Interviewer: How does a nanobody grip a surface where charged side chains mingle with a few greasy ones, spread over helices and loops? That is the problem at this site on Mobile mystery protein B, from Actinomycetota.

The target sequence is: MHDADLGEEPPGATPLEDEELEGLKPAWIATRGDLNEAEFDNILAAQQAWDRRRLNMARLLDDKTIRDLHRDMFGEVWDWAGTYRRTEKNIGIDPIRISVAVHDLVEDAKYWFDTDDPLAFDNAAVKFHHKLVSVHPFPNGNGRHAREMTDLLLRAVSRPPFTWGGGANLGSDNAVRNTYIRALREADFGDYATLNEFVRS

The starting nanobody is: QVQLVEYGGGSVQAGGYLRLSCVASGSTSSINVTGWYRQAPGKERELVASITSSGITFYADSVKGRFTISRDNAKNTVYLQMNSLKPEDTAVYYCAAMVISGGFRNYWGQGTQVTVSS

Co-folded model of the target and the binder:
Amino acid sequence: MHDADLGEEPPGATPLEDEELEGLKPAWIATRGDLNEAEFDNILAAQQAWDRRRLNMARLLDDKTIRDLHRDMFGEVWDWAGTYRRTEKNIGIDPIRISVAVHDLVEDAKYWFDTDDPLAFDNAAVKFHHKLVSVHPFPNGNGRHAREMTDLLLRAVSRPPFTWGGGANLGSDNAVRNTYIRALREADFGDYATLNEFVRS
Amino acid sequence: QVQLVEYGGGSVQAGGYLRLSCVASGSTSSINVTGWYRQAPGKERELVASITSSGITFYADSVKGRFTISRDNAKNTVYLQMNSLKPEDTAVYYCAAMVISGGFRNYWGQGTQVTVSS
């Protein structure tokens, strides 16, 4: 796999800018497969560390925590981990507006999660997930990061994590990923029914 | 605020084509996603296609290969080119937009009728 461009992404992914590609830290990464392995190991370690911390809702719904999770999930691989993107070529909103949009999202989410009803909590978690992915705060890893943030919020109130379509790899082209993408596109226009069903399917 | 108006609906025979237009006015530079929904009588509404401000498109399986969504930023207009129309494409088609800035707002047009006769 010598000539593969590490900047090429799976279908439907957001490509990295040259400046962002230069942020690759481990010198041994030569292929997409090497990158995927390094990111997988980093994310797994972060999940374990954050599971031990057991943060409450107030701590999780905070701009710094959102950035810190991304830093821990990707910081062994990317020097920009935990830093909001500065590029307009990524999907999502204008980079200059990311900080305000994330702040507004976490403040609104505090209102949504103020409930004891398990279904209402799940629906709020789905809305939070969709909106965070829609902001697209980081150069890459936004889907995995937003899913992890959402599962941490569920854990903070002792609810089971979402199954995200039965554990399929949402980073590769498959039928479960296609359902997830369709669900997100419907949610763009306020229709959360498919996504609400998907996350525990 | 964003206002959306649909144009281009009408009646055609099966196998025909139509092009829908969604013209946006107001704070149009804030729009992050524009899409087309449809609702046939007695059926739930469904997302047909959408396009982001950066040009990323989505299509429902039922229209892939037949419908094309595109954007003309100079005219603040999103088009849905509908080819190889079938009677089951008969519906009211609605334009919708999402604006993330200011707390995630959705805007909807009034709808336009598309009728495909067999």

Designer: All structures and binding outcomes here come from computation, not measurement. Numbering is sequential along each chain and follows no antibody scheme. At the start, binder Val33, Tyr37, Leu47, Ser50, Ala96 and Asn106 surround target Phe189, while the binder's CDR3 loop reaches target Ile93, Lys131 and Ser134. Each variant is compared with the parent sequence, meaning the best design so far.

Interviewer: Tell me whether the p.Met98Arg variant is predicted to gain or lose affinity.

Designer: It loses a great deal of predicted affinity. In CDR3, Met98 rests against target Asp188. Arginine might seem a natural partner for that acid, but the variant has no reliably modelled pose, so contacts cannot explain the loss. Methionine stays.

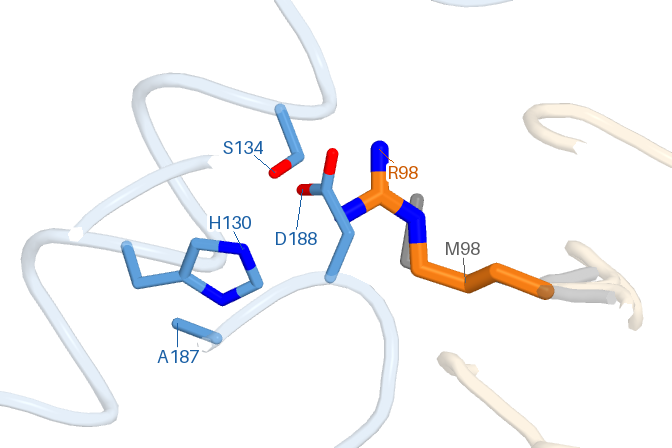
The p.Met98Arg variant is laid onto the parent's pose, with the old side chain gray, the new one orange, and target His130, Ser134, Ala187 and Asp188 blue. These views use one predicted model apiece and draw its polar contacts as dashes; a bond that most other predictions lack is treated as absent in the text.

Interviewer: Weaker or stronger in the predictions: the binder with p.Phe104Trp?

Designer: Stronger, as modelled. Phe104 in CDR3 lies against target Lys131, while tryptophan also reaches His130 and Ser134. Its larger ring system probably covers more of that helix. This variant becomes the parent sequence.

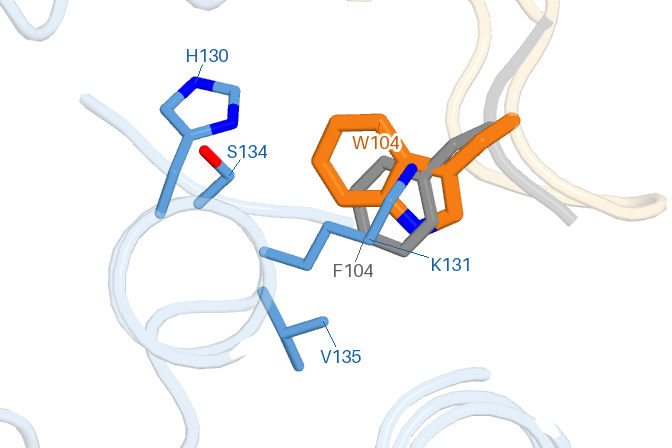
The p.Phe104Trp mutation is shown with target His130, Lys131, Ser134 and Val135.

Interviewer: Estimate whether p.Ala97Met improves, impairs or maintains binding.

Designer: It is predicted to impair binding, so alanine stays. Either residue at this CDR3 position only grazes target Phe189, which leaves the loss unexplained.

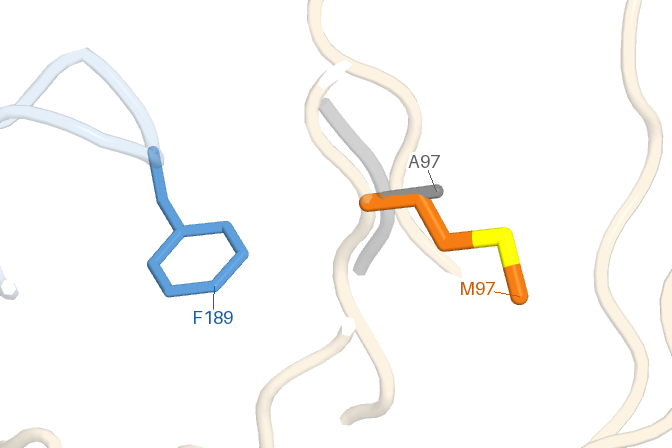
The p.Ala97Met mutation appears beside target Phe189.

Interviewer: Classify p.Gly35Arg by its expected effect: affinity-enhancing, affinity-reducing or neutral.

Designer: Strongly affinity-reducing in the prediction. Gly35 in CDR1 lightly touches target Phe189, and with arginine the binder cannot be placed with confidence. There may be no room for a long, charged side chain so near the ring. Glycine is kept.

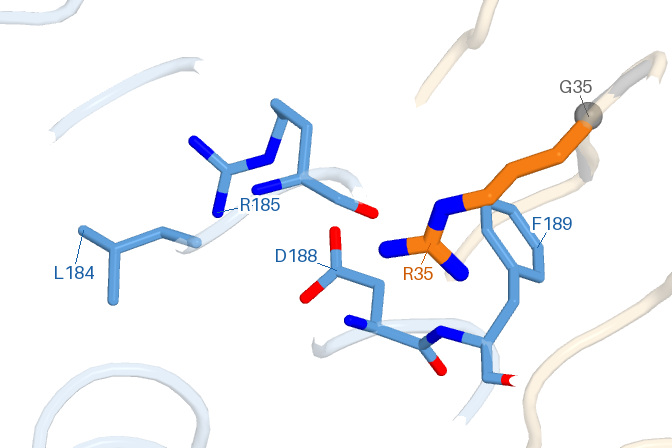
The p.Gly35Arg variant is laid onto the parent's pose near target Leu184, Arg185, Asp188 and Phe189.

Interviewer: Does p.Asn106Ser gain or lose predicted affinity?

Designer: It is expected to lose heavily. Asn106 in CDR3 hydrogen-bonds to the backbone of target Asp188 and Gly190 and leans on Phe189. Serine merely brushes Asp188 and Phe189, apparently too short to make those bonds. Asparagine remains.

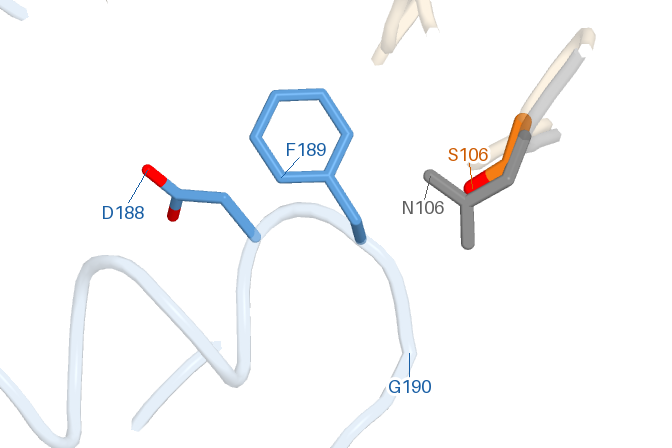
The p.Asn106Ser mutation is shown with target Asp188, Phe189 and Gly190.

Interviewer: Is modelled binding weaker or stronger with p.Thr34Glu?

Designer: Modelled binding is stronger, and Glu34 joins Trp104 in the parent sequence. Both threonine and glutamate at this CDR1 position make only glancing contact with target Phe189, so the interface offers no clear reason.

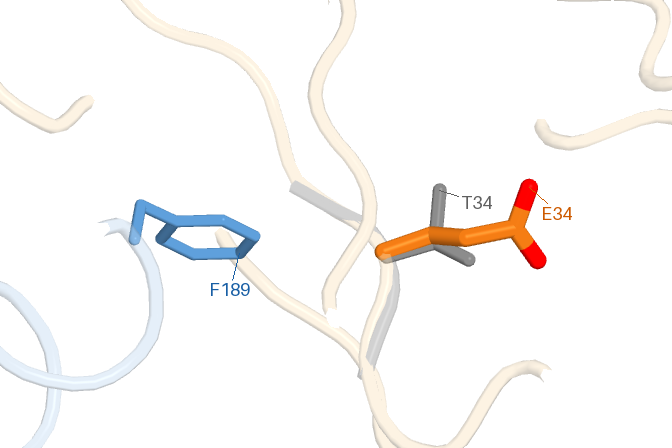
The p.Thr34Glu mutation appears near target Phe189.

Interviewer: Would you expect p.Ser54Asn to improve, impair or maintain binding?

Designer: I expect it to roughly maintain binding. Ser54 in CDR2 touches target Asn90 and hydrogen-bonds to its backbone. Asparagine still touches Asn90 but bonds to the backbone of target Lys89 instead, seemingly an even trade. The parent sequence is unchanged.

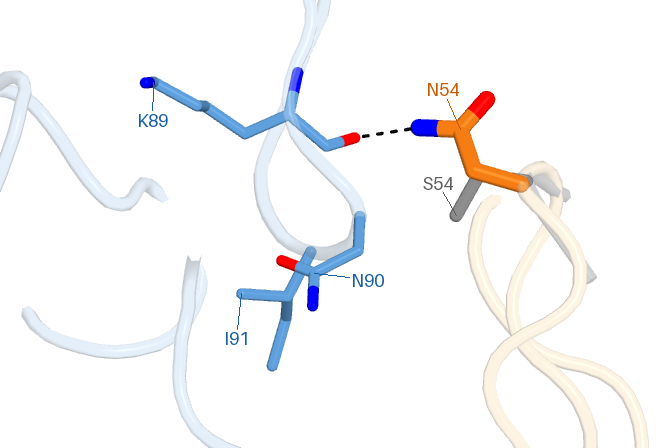
The p.Ser54Asn mutation is shown with target Lys89, Asn90 and Ile91.

Interviewer: How do the predictions classify p.Phe58Asp?

Designer: As sharply reducing computed affinity. Phe58 in CDR2 lies across target Ile181, Arg182 and Arg185, whereas the aspartate variant finds no dependable pose. Arginines offer flat faces and hydrocarbon stems as well as charge, which may suit a ring better than a small acid. Phenylalanine stays.

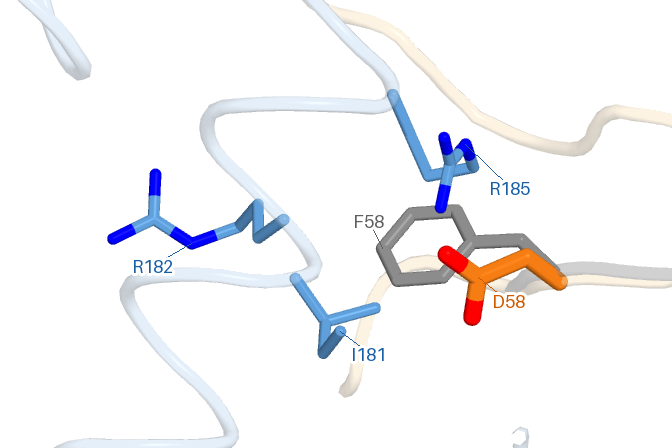
The p.Phe58Asp variant is laid onto the parent's pose beside target Ile181, Arg182 and Arg185.

Interviewer: Tell me whether p.Ala96Ile is expected to gain or lose affinity.

Designer: Predicted affinity falls steeply. Ala96, at the base of CDR3, sits against target Phe189, and isoleucine leaves the binder's placement uncertain. Both are nonpolar, so I suspect that the branched bulk crowds the ring. Alanine is retained.

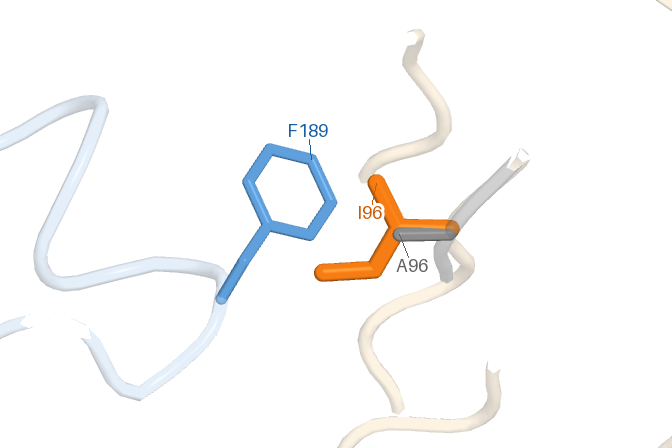
The p.Ala96Ile variant is laid onto the parent's pose next to target Phe189.

Interviewer: Weaker or stronger, as computed: the binder with p.Ile100Val?

Designer: Neither; predicted binding is about the same. Ile100 in CDR3 contacts target Ile93 and Ser134. Valine keeps the first contact and loses the second, while its backbone hydrogen-bonds to target Arg97, perhaps compensating. The parent sequence keeps isoleucine.

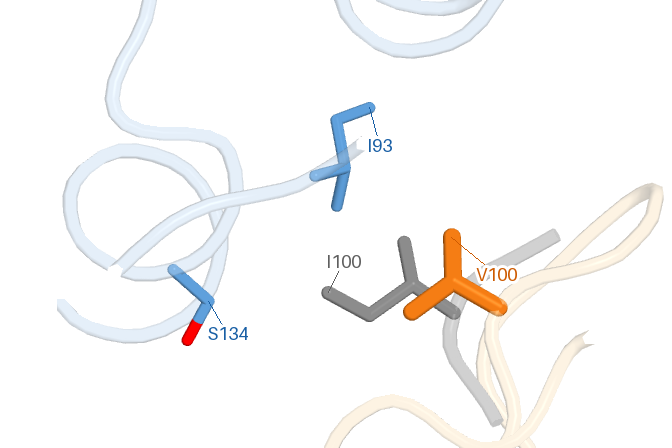
The p.Ile100Val mutation is shown with target Ile93 and Ser134.

Interviewer: Estimate what p.Ser54Gly does to binding.

Designer: It improves predicted binding, and Gly54 enters the parent sequence. Glycine gives up serine's hydrogen bond to target Asn90 and hardly touches that residue, and binder Asn106 loses its bond to target Gly190. Those losses do not explain a gain, though glycine might let CDR2 adopt a more comfortable turn.

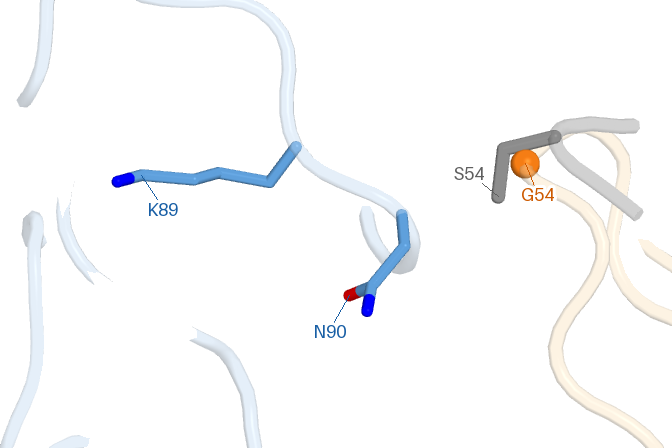
The p.Ser54Gly mutation appears beside target Lys89 and Asn90.

Interviewer: Is p.Trp104Gln predicted to be affinity-enhancing, affinity-reducing or neutral?

Designer: Affinity-reducing, as modelled. In the current parent sequence, Trp104 rests on target Lys131 and Val135. Glutamine instead hydrogen-bonds to the backbone of target Ala187 and Asp188, which apparently cannot replace a broad ring against the helix. Tryptophan stays.

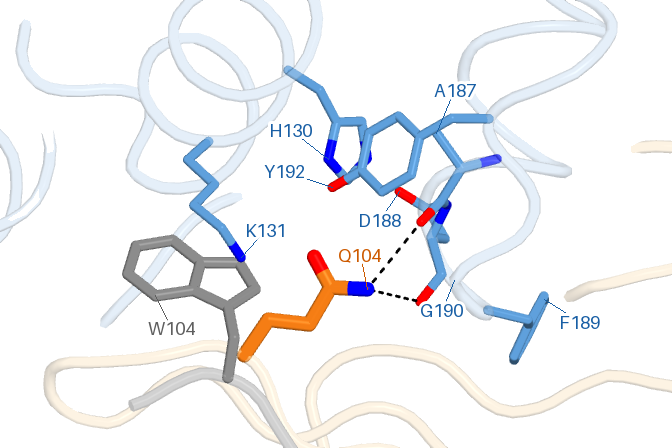
The p.Trp104Gln mutation is shown among target residues including His130, Lys131, Ala187 and Asp188.

Interviewer: Does the p.Ile56Gly variant gain or lose computed affinity?

Designer: Neither; computed affinity is essentially unchanged. Ile56 in CDR2 presses against target Asn90, while glycine forms a backbone-to-backbone hydrogen bond with it. Binder Phe58 gains contact with target Ile181, but binder Ile100 loses target Ile93 and Ser134. These changes may cancel, and isoleucine is kept.

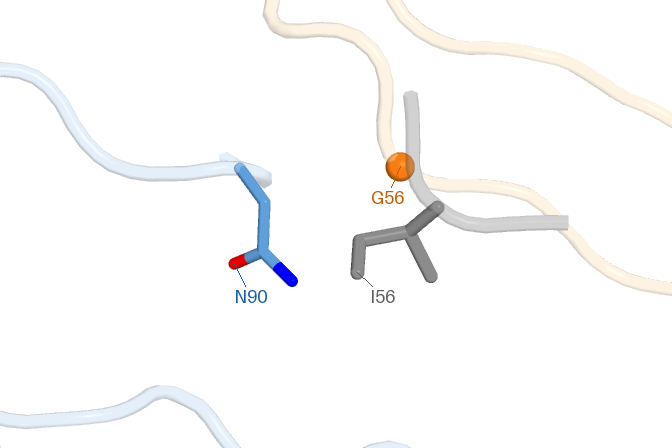
The p.Ile56Gly mutation appears next to target Asn90.

Interviewer: Is predicted binding weaker or stronger with p.Met98Ala?

Designer: Far weaker in the model. The pose shifts, and methionine's contact with target Asp188 gives way to faint contacts between alanine and target Ile96 and Arg97. Binder Ile100 also leaves target Ser134. Methionine's length probably helps seat CDR3, and it stays.

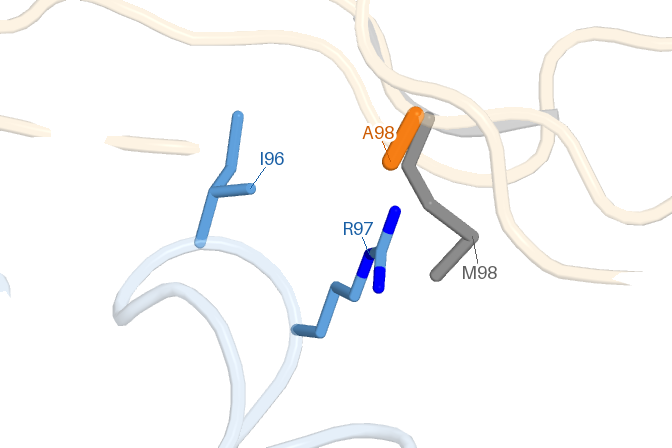
For p.Met98Ala, the parent binder is laid onto the variant's pose near target Ile96 and Arg97.

Interviewer: Estimate whether p.Met98Lys improves, impairs or maintains binding.

Designer: It is expected to impair binding severely. Lysine keeps the contact with target Asp188 and adds a salt bridge to it, while binder Ile100 loses target Ser134. Stripping water from a charge can cost more than an ion pair repays. Taken with arginine and alanine, this suggests the position needs length without charge, so Met98 remains.

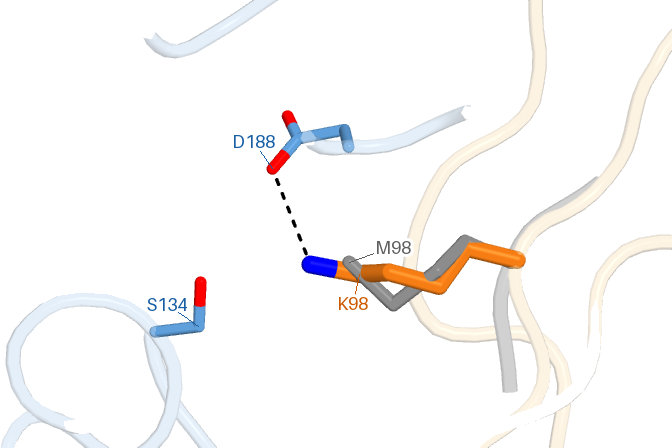
The p.Met98Lys mutation is shown with target Ser134 and Asp188.

Interviewer: Classify the predicted effect of p.Val33Lys.

Designer: Strongly affinity-reducing, as computed. Val33 in CDR1 lies against target Phe189. Lysine keeps that contact and forms a salt bridge with target Asp188, but comes close to the positive charge of target Arg185. Binder Tyr37 gains a hydrogen bond to the backbone of target Glu186, and binder Met98 reaches Phe189. Repulsion or charge burial may outweigh these additions. Valine stays.

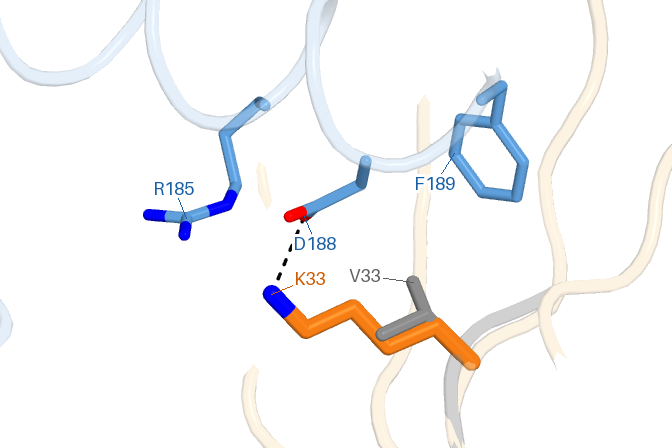
The p.Val33Lys mutation is shown with target Arg185, Asp188 and Phe189.

Interviewer: Tell me whether p.Thr57Glu gains or loses predicted affinity.

Designer: Neither; the prediction is about level. Neither side chain at this CDR2 position makes lasting contact with the target, which probably accounts for the indifference. Threonine is kept.

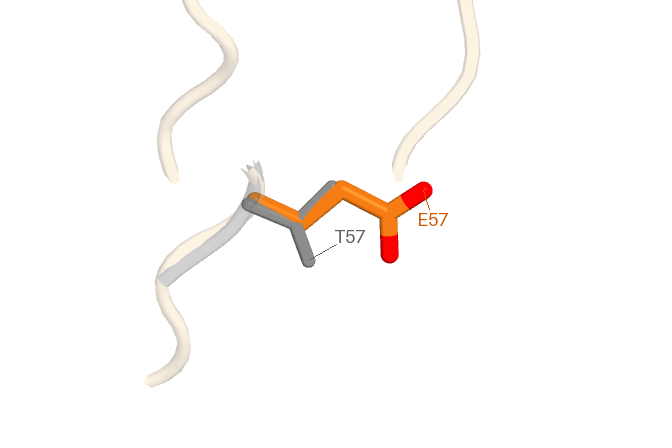
The p.Thr57Glu mutation is shown with no target residue close enough to draw.

Interviewer: Which design comes out best overall?

Designer: The one carrying p.Thr34Glu, p.Ser54Gly and p.Phe104Trp. It is predicted to bind far better than the starting nanobody, with a confidently modelled interface.

Its sequence is: QVQLVEYGGGSVQAGGYLRLSCVASGSTSSINVEGWYRQAPGKERELVASITSGGITFYADSVKGRFTISRDNAKNTVYLQMNSLKPEDTAVYYCAAMVISGGWRNYWGQGTQVTVSS

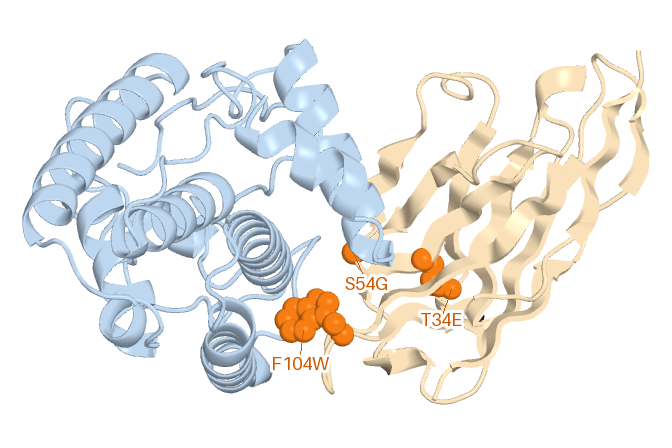
The final complex shows the target in pale blue and the binder in pale orange, with side chains that differ from the start as orange spheres.

Interviewer: What does this target want from a binder?

Designer: The predictions favor a snug, uncharged pocket for target Phe189, lined by binder Val33, Tyr37, Leu47, Ser50, Ala96 and Asn106. Binder positions 35, 96 and 97 seem best left small, and asparagine at 106 reaches the backbone of target Asp188.

Around that pocket, they favor an aromatic ring at binder position 58 against target Arg182 and Arg185, a long neutral methionine at 98 against target Asp188, and tryptophan at 104 against target Lys131 and Val135. They also prefer binder Glu34 and Gly54, for reasons the contacts leave open, while positions 56, 57 and 100 tolerate the mutations tried.

They argue against crowding the pocket, trading broad packing for polar contacts, or adding a charge simply because the target has an opposite one nearby. At binder positions 33, 58 and 98, the predictions favor nonpolar side chains even beside charged target residues.